# Side-chain preferences of a nanobody on a schistosome TSR2 homolog

The nanobody studied here covered a mainly helical surface of the pre-rRNA-processing protein TSR2 homolog from Schistosomatidae, where hydrophobic and aromatic side chains lay among polar and acidic ones. All structures and outcomes below were computed, and none was tested experimentally.

Target sequence: MDLFNLYTKKILDSWTALRLGLNQESGGPNTQQKVGLLYEHLPQVILKSKHEDEISDFLEDYLDDELNIICEDNSHEEVARLIYEGLLLFRNKNTHELQDKIDKLTTGCNLNQCLPQDQTTDADDLTCSESDSGSEEDIDME

Starting nanobody: QVQLQESGGGLVQPGGSLRLSCAASGTYRFSMIAGWYRQAPGKERELVASITRFGVAMYAESVEGRFTISRDNVKNTLYLQMNSLKPEDTAMYYCRDEVANSWGQGTQVTVSS

In silico complex, binder last:
């Protein structure tokens, strides 16, 4: 119902570390239930947060302590940043832009809109992903 | 085996207050998410409130504004402050470690004139 809850859900659905942990049952026999609890509680955690790092810390601690997922790639920081951007849009009642972000995540494997490949150095690299449509269930990505 | 023990229940008049506590035995520590549930006679057990280790709480609509959940991570204890109690709050109250799916034995709260 809540647009912000949907946005948060879509971000978590896109989070590779979380999806790998779910597939590997990294939290044990109750991994799916523990992931469900994360989805259920995270929106309120976010709404009560005053700083991005509170979201990042919660995500890191939950994944590590409850799901045995250690974010060595620091992806929890990027996830927290994306969530915080959505929070600011939500608080400013910028529903058009928030809906646009949700739409982009929902169609996430739009073939022509892969995340920008690095075309320069530093935070960018020119990695050509395979032009795989991702329409099959085979999710072997290199 | 994890053992959670509730205390603080009792008989109180409408409009009164009670504070429930839940302690874990031994070296057990509550997981990231813990909560209070209640079950009235003839009804199903329902969530009253839950709280994260970071202190972020959620409440059922029927108790919001009247009940306050809190936790002390050092004492490893979960609390429920219940104010402005009504007869419909009469129930057995249970604490639960949501992530571990562990329940206490319950403490009775009875609100009657």
């Amino acid at each position: 119902m809540d647009l912000f809850n949907l946005y948060t859900k879509k971000i978590l659905d896109s989070w590779t570390a979380l999806r790998l942990g779910l597939n590997q049952e990294s939290g044990g026999p109750n991994t799916q239930q523990k992931v469900g609890l994360l989805y259920e509680h995270l929106p309120q955690v976010i709404l009560k947060s005053k700083h991005e790092d509170e979201i990042s810390d919660f995500l890191e601690d939950y994944l590590d302590d409850e799901l045995n997922i250690i974010c060595e790639d620091n992806s929890h920081e990027e996830v927290a940043r994306l969530i915080y951007e959505g929070l600011l849009l939500f608080r400013n009642k910028n529903t058009h832009e928030l809906q646009d972000k949700i739409d982009k995540l929902t169609t996430g494997c739009n073939l022509n809109q892969c995340l920008p490949q690095d075309q320069t150095t530093d935070a960018d690299d020119l990695t050509c992903s395979e032009s795989d449509s991702g329409s099959e269930e085979d999710i072997d990505m290199e | 085996q994890v053992q959670l023990q509730e205390s603080g229940g009792g008989l109180v008049q409408p409009g009164g207050s009670l504070r429930l506590s839940c302690a874990a035995s031994g070296t057990y520590r509550f997981s990231m998410i813990a909560g209070w549930y209640r079950q009235a006679p003839g009804k199903e057990r329902e969530l009253v409130a839950s709280i994260t280790r970071f202190g972020v709480a959620m409440y059922a609509e029927s108790v919001e504004g009247r009940f306050t959940i809190s936790r002390d991570n050092v004492k490893n204890t979960l609390y429920l402050q219940m104010n402005s109690l009504k007869p419909e709050d009469t129930a057995m109250y249970y604490c639960r470690d949501e992530v571990a799916n562990s329940w206490g034995q319950g403490t009775q709260v009875t609100v009657s004139s």

Numbering ran sequentially along each chain, without an antibody scheme. Each round applied one or more swaps to the template, the best design up to that point.

## 1. Position 57

Swapping A to L at position 57 was estimated to diminish binding greatly. This CDR2 alanine had only grazed the target's Q44 and K48, and with leucine no reliable binding pose emerged. The larger side chain may have been hard to accommodate, but the cause remained unclear. The template kept alanine.

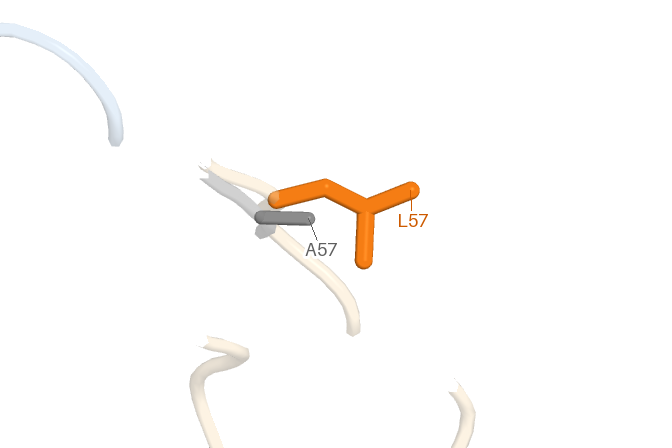
A to L at position 57, with the old side chain gray and the new one orange; target residues, blue in these close-ups, are too distant to appear here. Here and below, any dashes link polar atoms that lie close in one sampled model; the text follows the consensus of the predictions, so the two can differ.

## 2. Position 56

For V to I at position 56, the predicted result was poorer binding. Valine had rested against the target's Q44 and V45, whereas isoleucine, one carbon larger, lay against V45 and K48. Reaching K48 apparently did not make up for leaving Q44, and valine stayed.

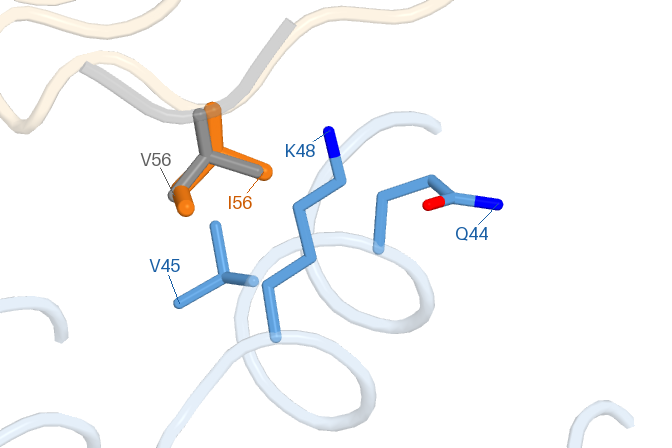
V to I at position 56, beside the target's Q44, V45 and K48.

## 3. Position 98

Changing E to M at position 98 produced tighter predicted binding. Both versions of this CDR3 residue formed a backbone hydrogen bond to the target's Q33 and leaned on its L37. With the contacts unchanged, the gain plausibly came from placing an uncharged, hydrophobic side chain beside leucine. M98 entered the template.

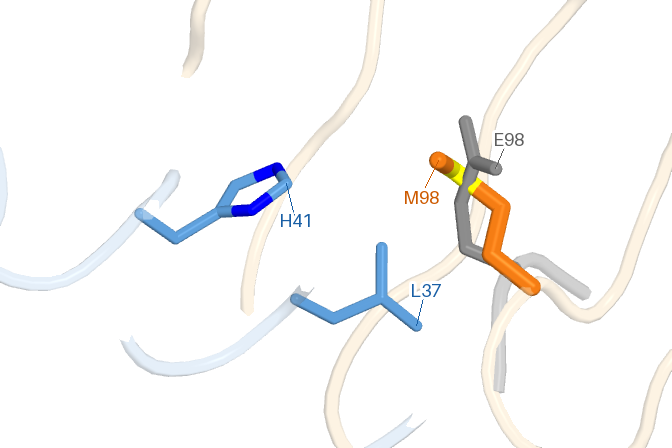
E to M at position 98, near the target's L37 and H41.

## 4. Positions 31, 57 and 99

Together, S to H at position 31, A to D at position 57 and V to Y at position 99 were estimated to reduce binding sharply. Histidine, like serine, only brushed the target's E66, while aspartate gained a salt bridge to its K48. Tyrosine kept valine's contact with target K34 and added a backbone hydrogen bond to N30, but lost L37 and E66.

Elsewhere, the binder's N101 gained a hydrogen bond to target N30, and its R53 lost a salt bridge to E66. New polar bonds thus did not guarantee a better design. No single swap could be blamed, and all were dropped.

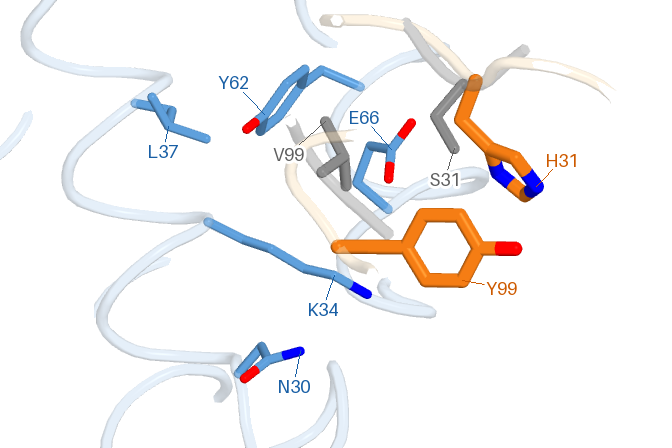
V to Y at position 99 and S to H at position 31, with the target's N30, K34, L37, Y62 and E66.

## 5. Positions 31, 58 and 96

The modelled result of S to G at position 31, M to R at position 58 and R to A at position 96 was poorer binding. Glycine remained marginal to the target's E66. The new arginine preserved methionine's packing against target H41 and Q44 and added a hydrogen bond to H41, while alanine lost the old arginine's faint contact with target Q33. These contacts did not account for the decline, and the template was unchanged.

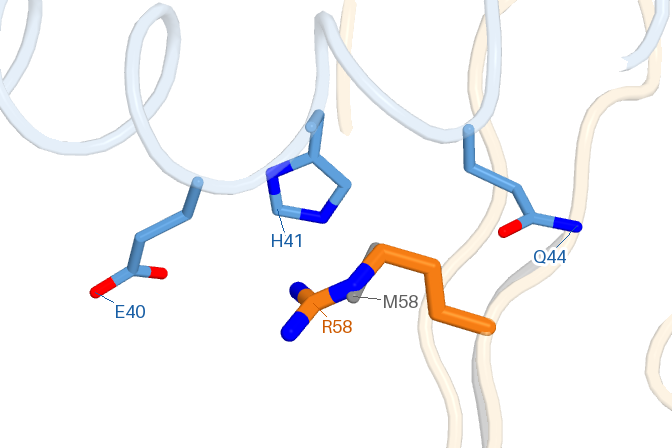
M to R at position 58, with the target's E40, H41 and Q44.

## 6. Position 31

Swapping S to N at position 31 gave weaker predicted binding. Asparagine settled against the target's E66, which serine had hardly reached. Closer contact at this CDR1 position apparently brought no benefit, and serine was retained.

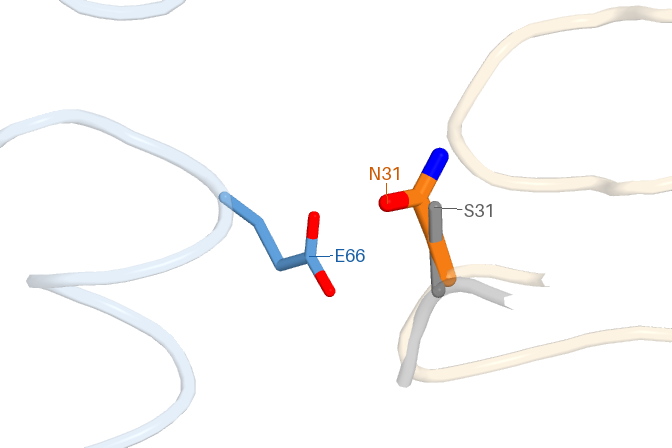
S to N at position 31, beside the target's E66.

## 7. Position 96

Replacing R with F at position 96 was estimated to diminish binding severely. Arginine had only skimmed the target's Q33, and phenylalanine made no lasting contact. So small a change at the interface hardly explained the loss. R96 may have supported the binder's own CDR3 or complemented the acidic target from a distance, and it stayed.

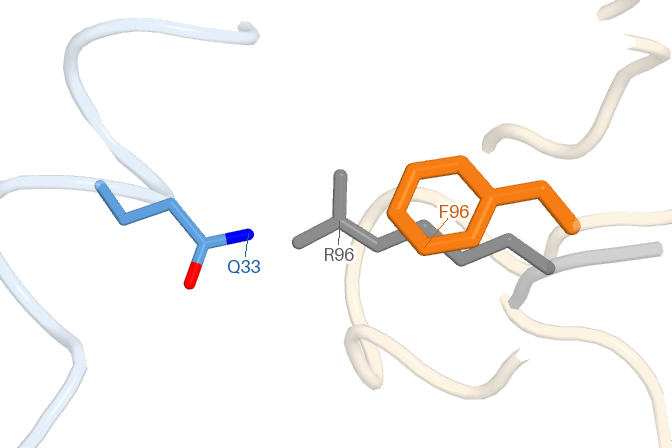
R to F at position 96, near the target's Q33.

## 8. Position 33

For I to M at position 33, the prediction was much poorer binding. Both side chains nestled against the target's L37, H41 and Y62, so the partners alone offered no explanation. Branched isoleucine may have filled this site more snugly than flexible methionine. The template kept I33.

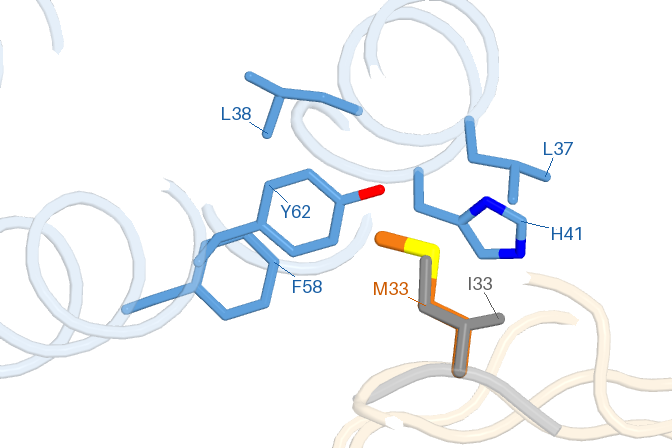
I to M at position 33, among the target's L37, L38, H41, F58 and Y62.

## 9. Position 98

Changing M to R at position 98 produced far weaker predicted binding. Arginine still touched the target's L37 and gained a salt bridge to E40 and a hydrogen bond to H41, but the backbone bond to Q33 disappeared. The binder's R53 and V99 also lost their contacts with target E66, suggesting that the new bonds came at the expense of the wider fit. Methionine, which outperformed both charged residues tried here, remained.

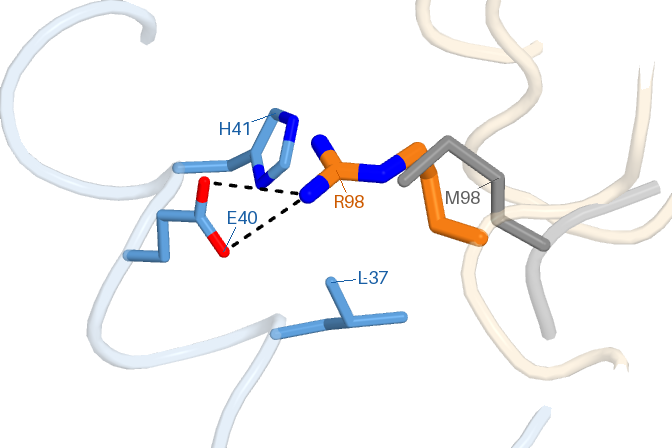
M to R at position 98, with the target's L37, E40 and H41.

## 10. Positions 31, 50 and 96

Combining S to D at position 31, S to G at position 50 and R to K at position 96 was estimated to cut binding drastically. The variant had no dependable pose. Glycine could not supply the hydroxyl with which the binder's S50 had bonded to target H41, and the other swaps altered peripheral contacts with target E66 and Q33. Their effects were inseparable, and none was kept.

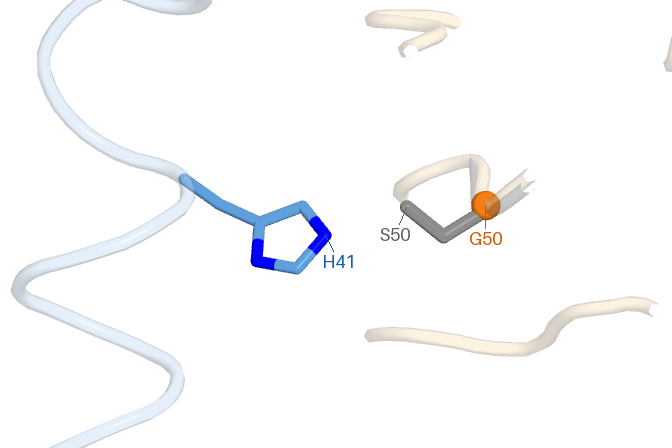
S to G at position 50, laid onto the earlier design's pose beside the target's H41.

## 11. Positions 32, 50 and 57

The computed result of M to I at position 32, S to A at position 50 and A to S at position 57 was much poorer binding. Again, no convincing pose was found. The binder's M32 had spanned the target's F58, D61, Y62 and E66, with a backbone hydrogen bond to E66, and shorter isoleucine might not have matched that reach. However, the hydroxyl at position 50 was removed too and the marginal position 57 altered, so the cause was unresolved. The template stood.

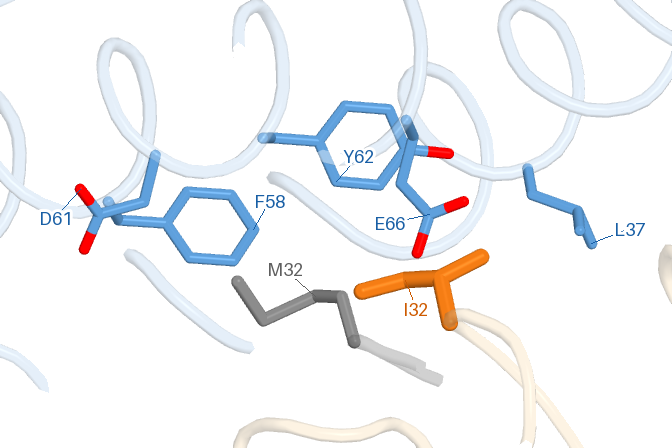
M to I at position 32, with the target's L37, F58, D61, Y62 and E66.

## 12. Position 50

Swapping S to N at position 50 gave far weaker predicted binding. Serine's hydrogen bond to the target's H41 gave way to a glancing contact. The binder's I33 also lost target Y62, and its M98 lost L37. Although asparagine can form hydrogen bonds, this site seemed to require serine's small size and hydroxyl placement, and S50 was retained.

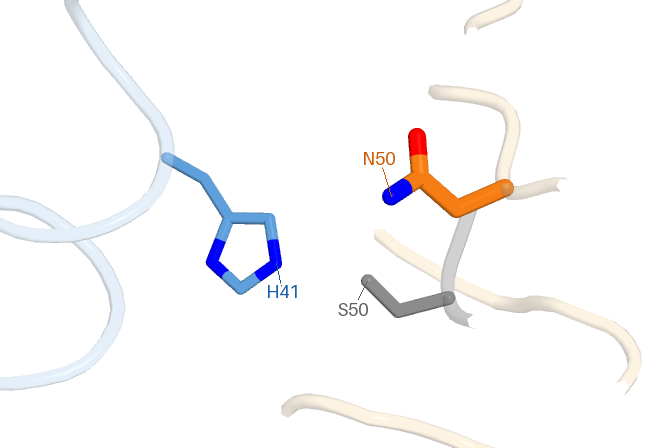
S to N at position 50, beside the target's H41.

## 13. Position 31

On its own, S to D at position 31 was estimated to diminish binding strongly. Where serine had barely met the target's E66, aspartate pressed a negative charge against it, and the binder's neighbouring M32 lost contact with target D61. Charge repulsion probably explained why this swap fared worse than the similarly sized asparagine. Serine stayed.

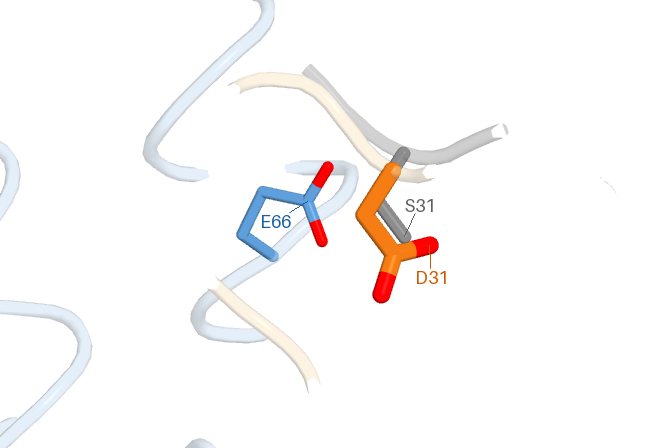
S to D at position 31, beside the target's E66.

## 14. Position 99

For V to T at position 99, the predicted result was improved binding. Valine had contacted the target's K34, L37 and E66; threonine kept the last two and exchanged K34 for Y62. Threonine preserves valine's branched shape but replaces a methyl group with a hydroxyl, which may have suited this partly polar site. T99 joined M98 in the template.

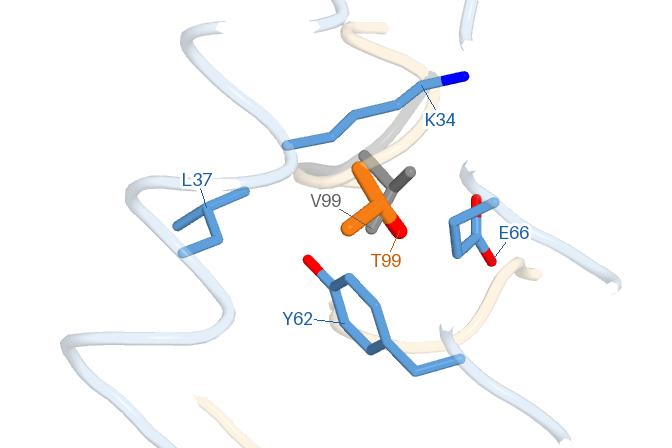
V to T at position 99, with the target's K34, L37, Y62 and E66.

## 15. Positions 50, 54 and 99

Together, S to E at position 50, F to N at position 54 and T to S at position 99 produced far weaker predicted binding. No pose could be assigned with confidence. The original residues had engaged, respectively, the target's H41, its F58, and its L37, Y62 and E66. Disturbing position 50 was a plausible cause, given round 12, but was not isolated here. All three swaps were discarded.

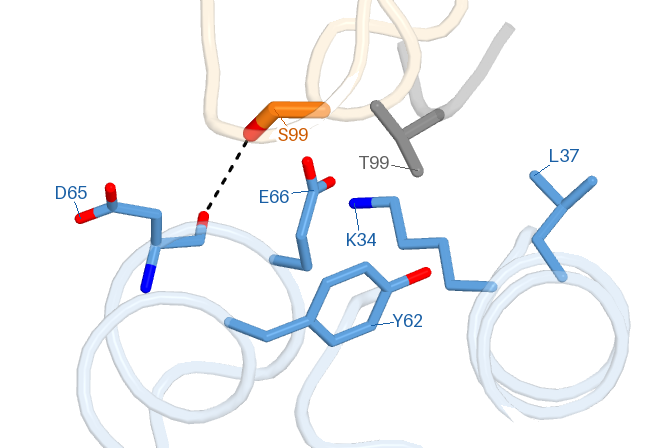
T to S at position 99, with the target's K34, L37, Y62, D65 and E66.

## 16. Positions 52, 53 and 54

Combining T to V at position 52, R to N at position 53 and F to N at position 54 was estimated to boost binding. Valine kept threonine's packing against the target's F58 and added H41. N53 gave up arginine's salt bridges to target D65 and E66 and had no persistent partner, while N54 only brushed target V45 and F58, where phenylalanine had rested on F58.

Better hydrophobic packing at position 52 may have outweighed these losses, but no swap could be credited individually. All three entered the template.

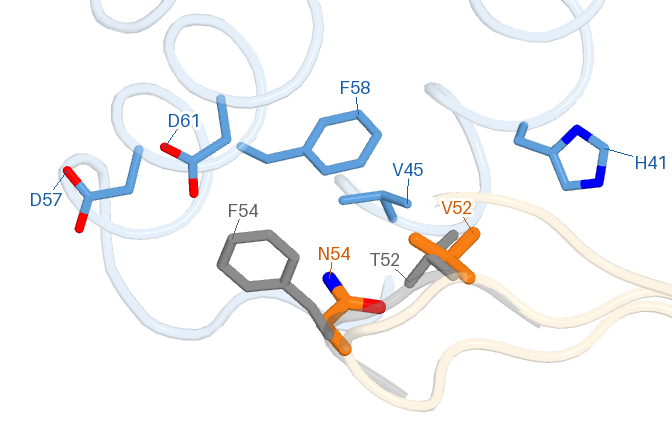
T to V at position 52 and F to N at position 54, with the target's H41, V45, D57, F58 and D61.

## 17. Positions 29, 31 and 50

The modelled result of R to W at position 29, S to D at position 31 and S to K at position 50 was much poorer binding. The variant lacked a credible pose. The binder's R29 had made no stable contact, but D31 had already been unfavourable alone, and lysine replaced the small serine bonded to target H41. Any of the three might have contributed, and none was carried forward.

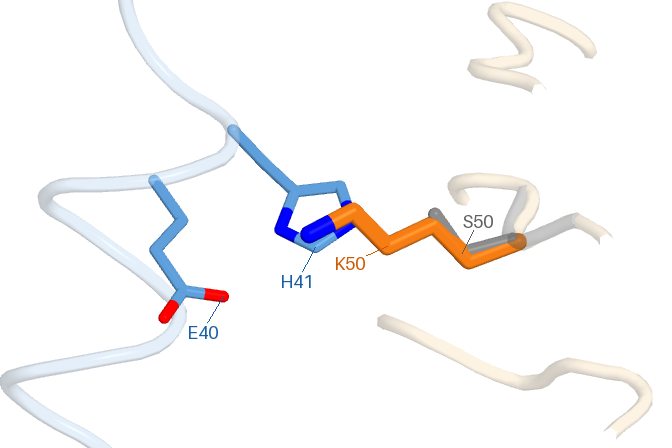
S to K at position 50, laid onto the earlier design's pose near the target's E40 and H41.

## What the target favored

The best design came from round 16 and differed from the start by V52, N53, N54, M98 and T99. Its predicted binding was far better than the starting nanobody's, and its interface was modelled with confidence.

Final nanobody: QVQLQESGGGLVQPGGSLRLSCAASGTYRFSMIAGWYRQAPGKERELVASIVNNGVAMYAESVEGRFTISRDNVKNTLYLQMNSLKPEDTAMYYCRDMTANSWGQGTQVTVSS

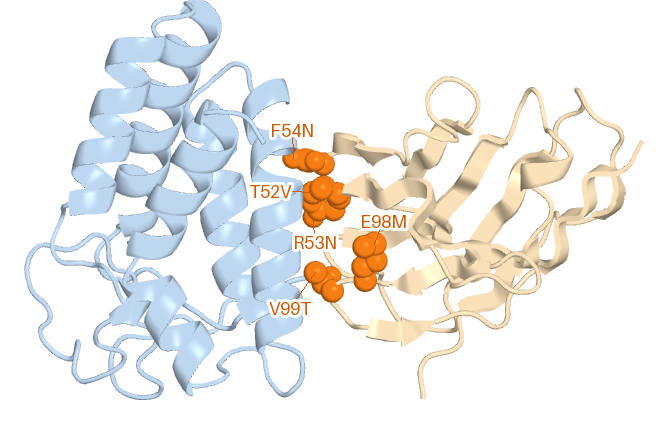
The final complex, with the target pale blue, the binder pale orange and the side chains that differ from the start as orange spheres.

The predictions favored closely fitted, uncharged side chains over the target's L37, H41, F58 and Y62. In CDR1, M32 and branched I33 carried this packing. In CDR2, small S50 hydrogen-bonded to target H41, flanked by hydrophobic V52 and M58, while compact V56 covered target Q44, V45 and K48. In CDR3, the preference was for hydrophobic M98 and small, branched, polar T99 against target L37. Backbone hydrogen bonds from binder M32, M98 and A100 reached target E66, Q33 and N30, respectively.

The predictions argued against replacing the binder's S50 or R96, enlarging V56 or A57, putting methionine at position 33, and placing a charge at position 98 or an acid at position 31. Salt bridges were a poor guide: both variants that gained one fared far worse, while the best design had given up those of R53.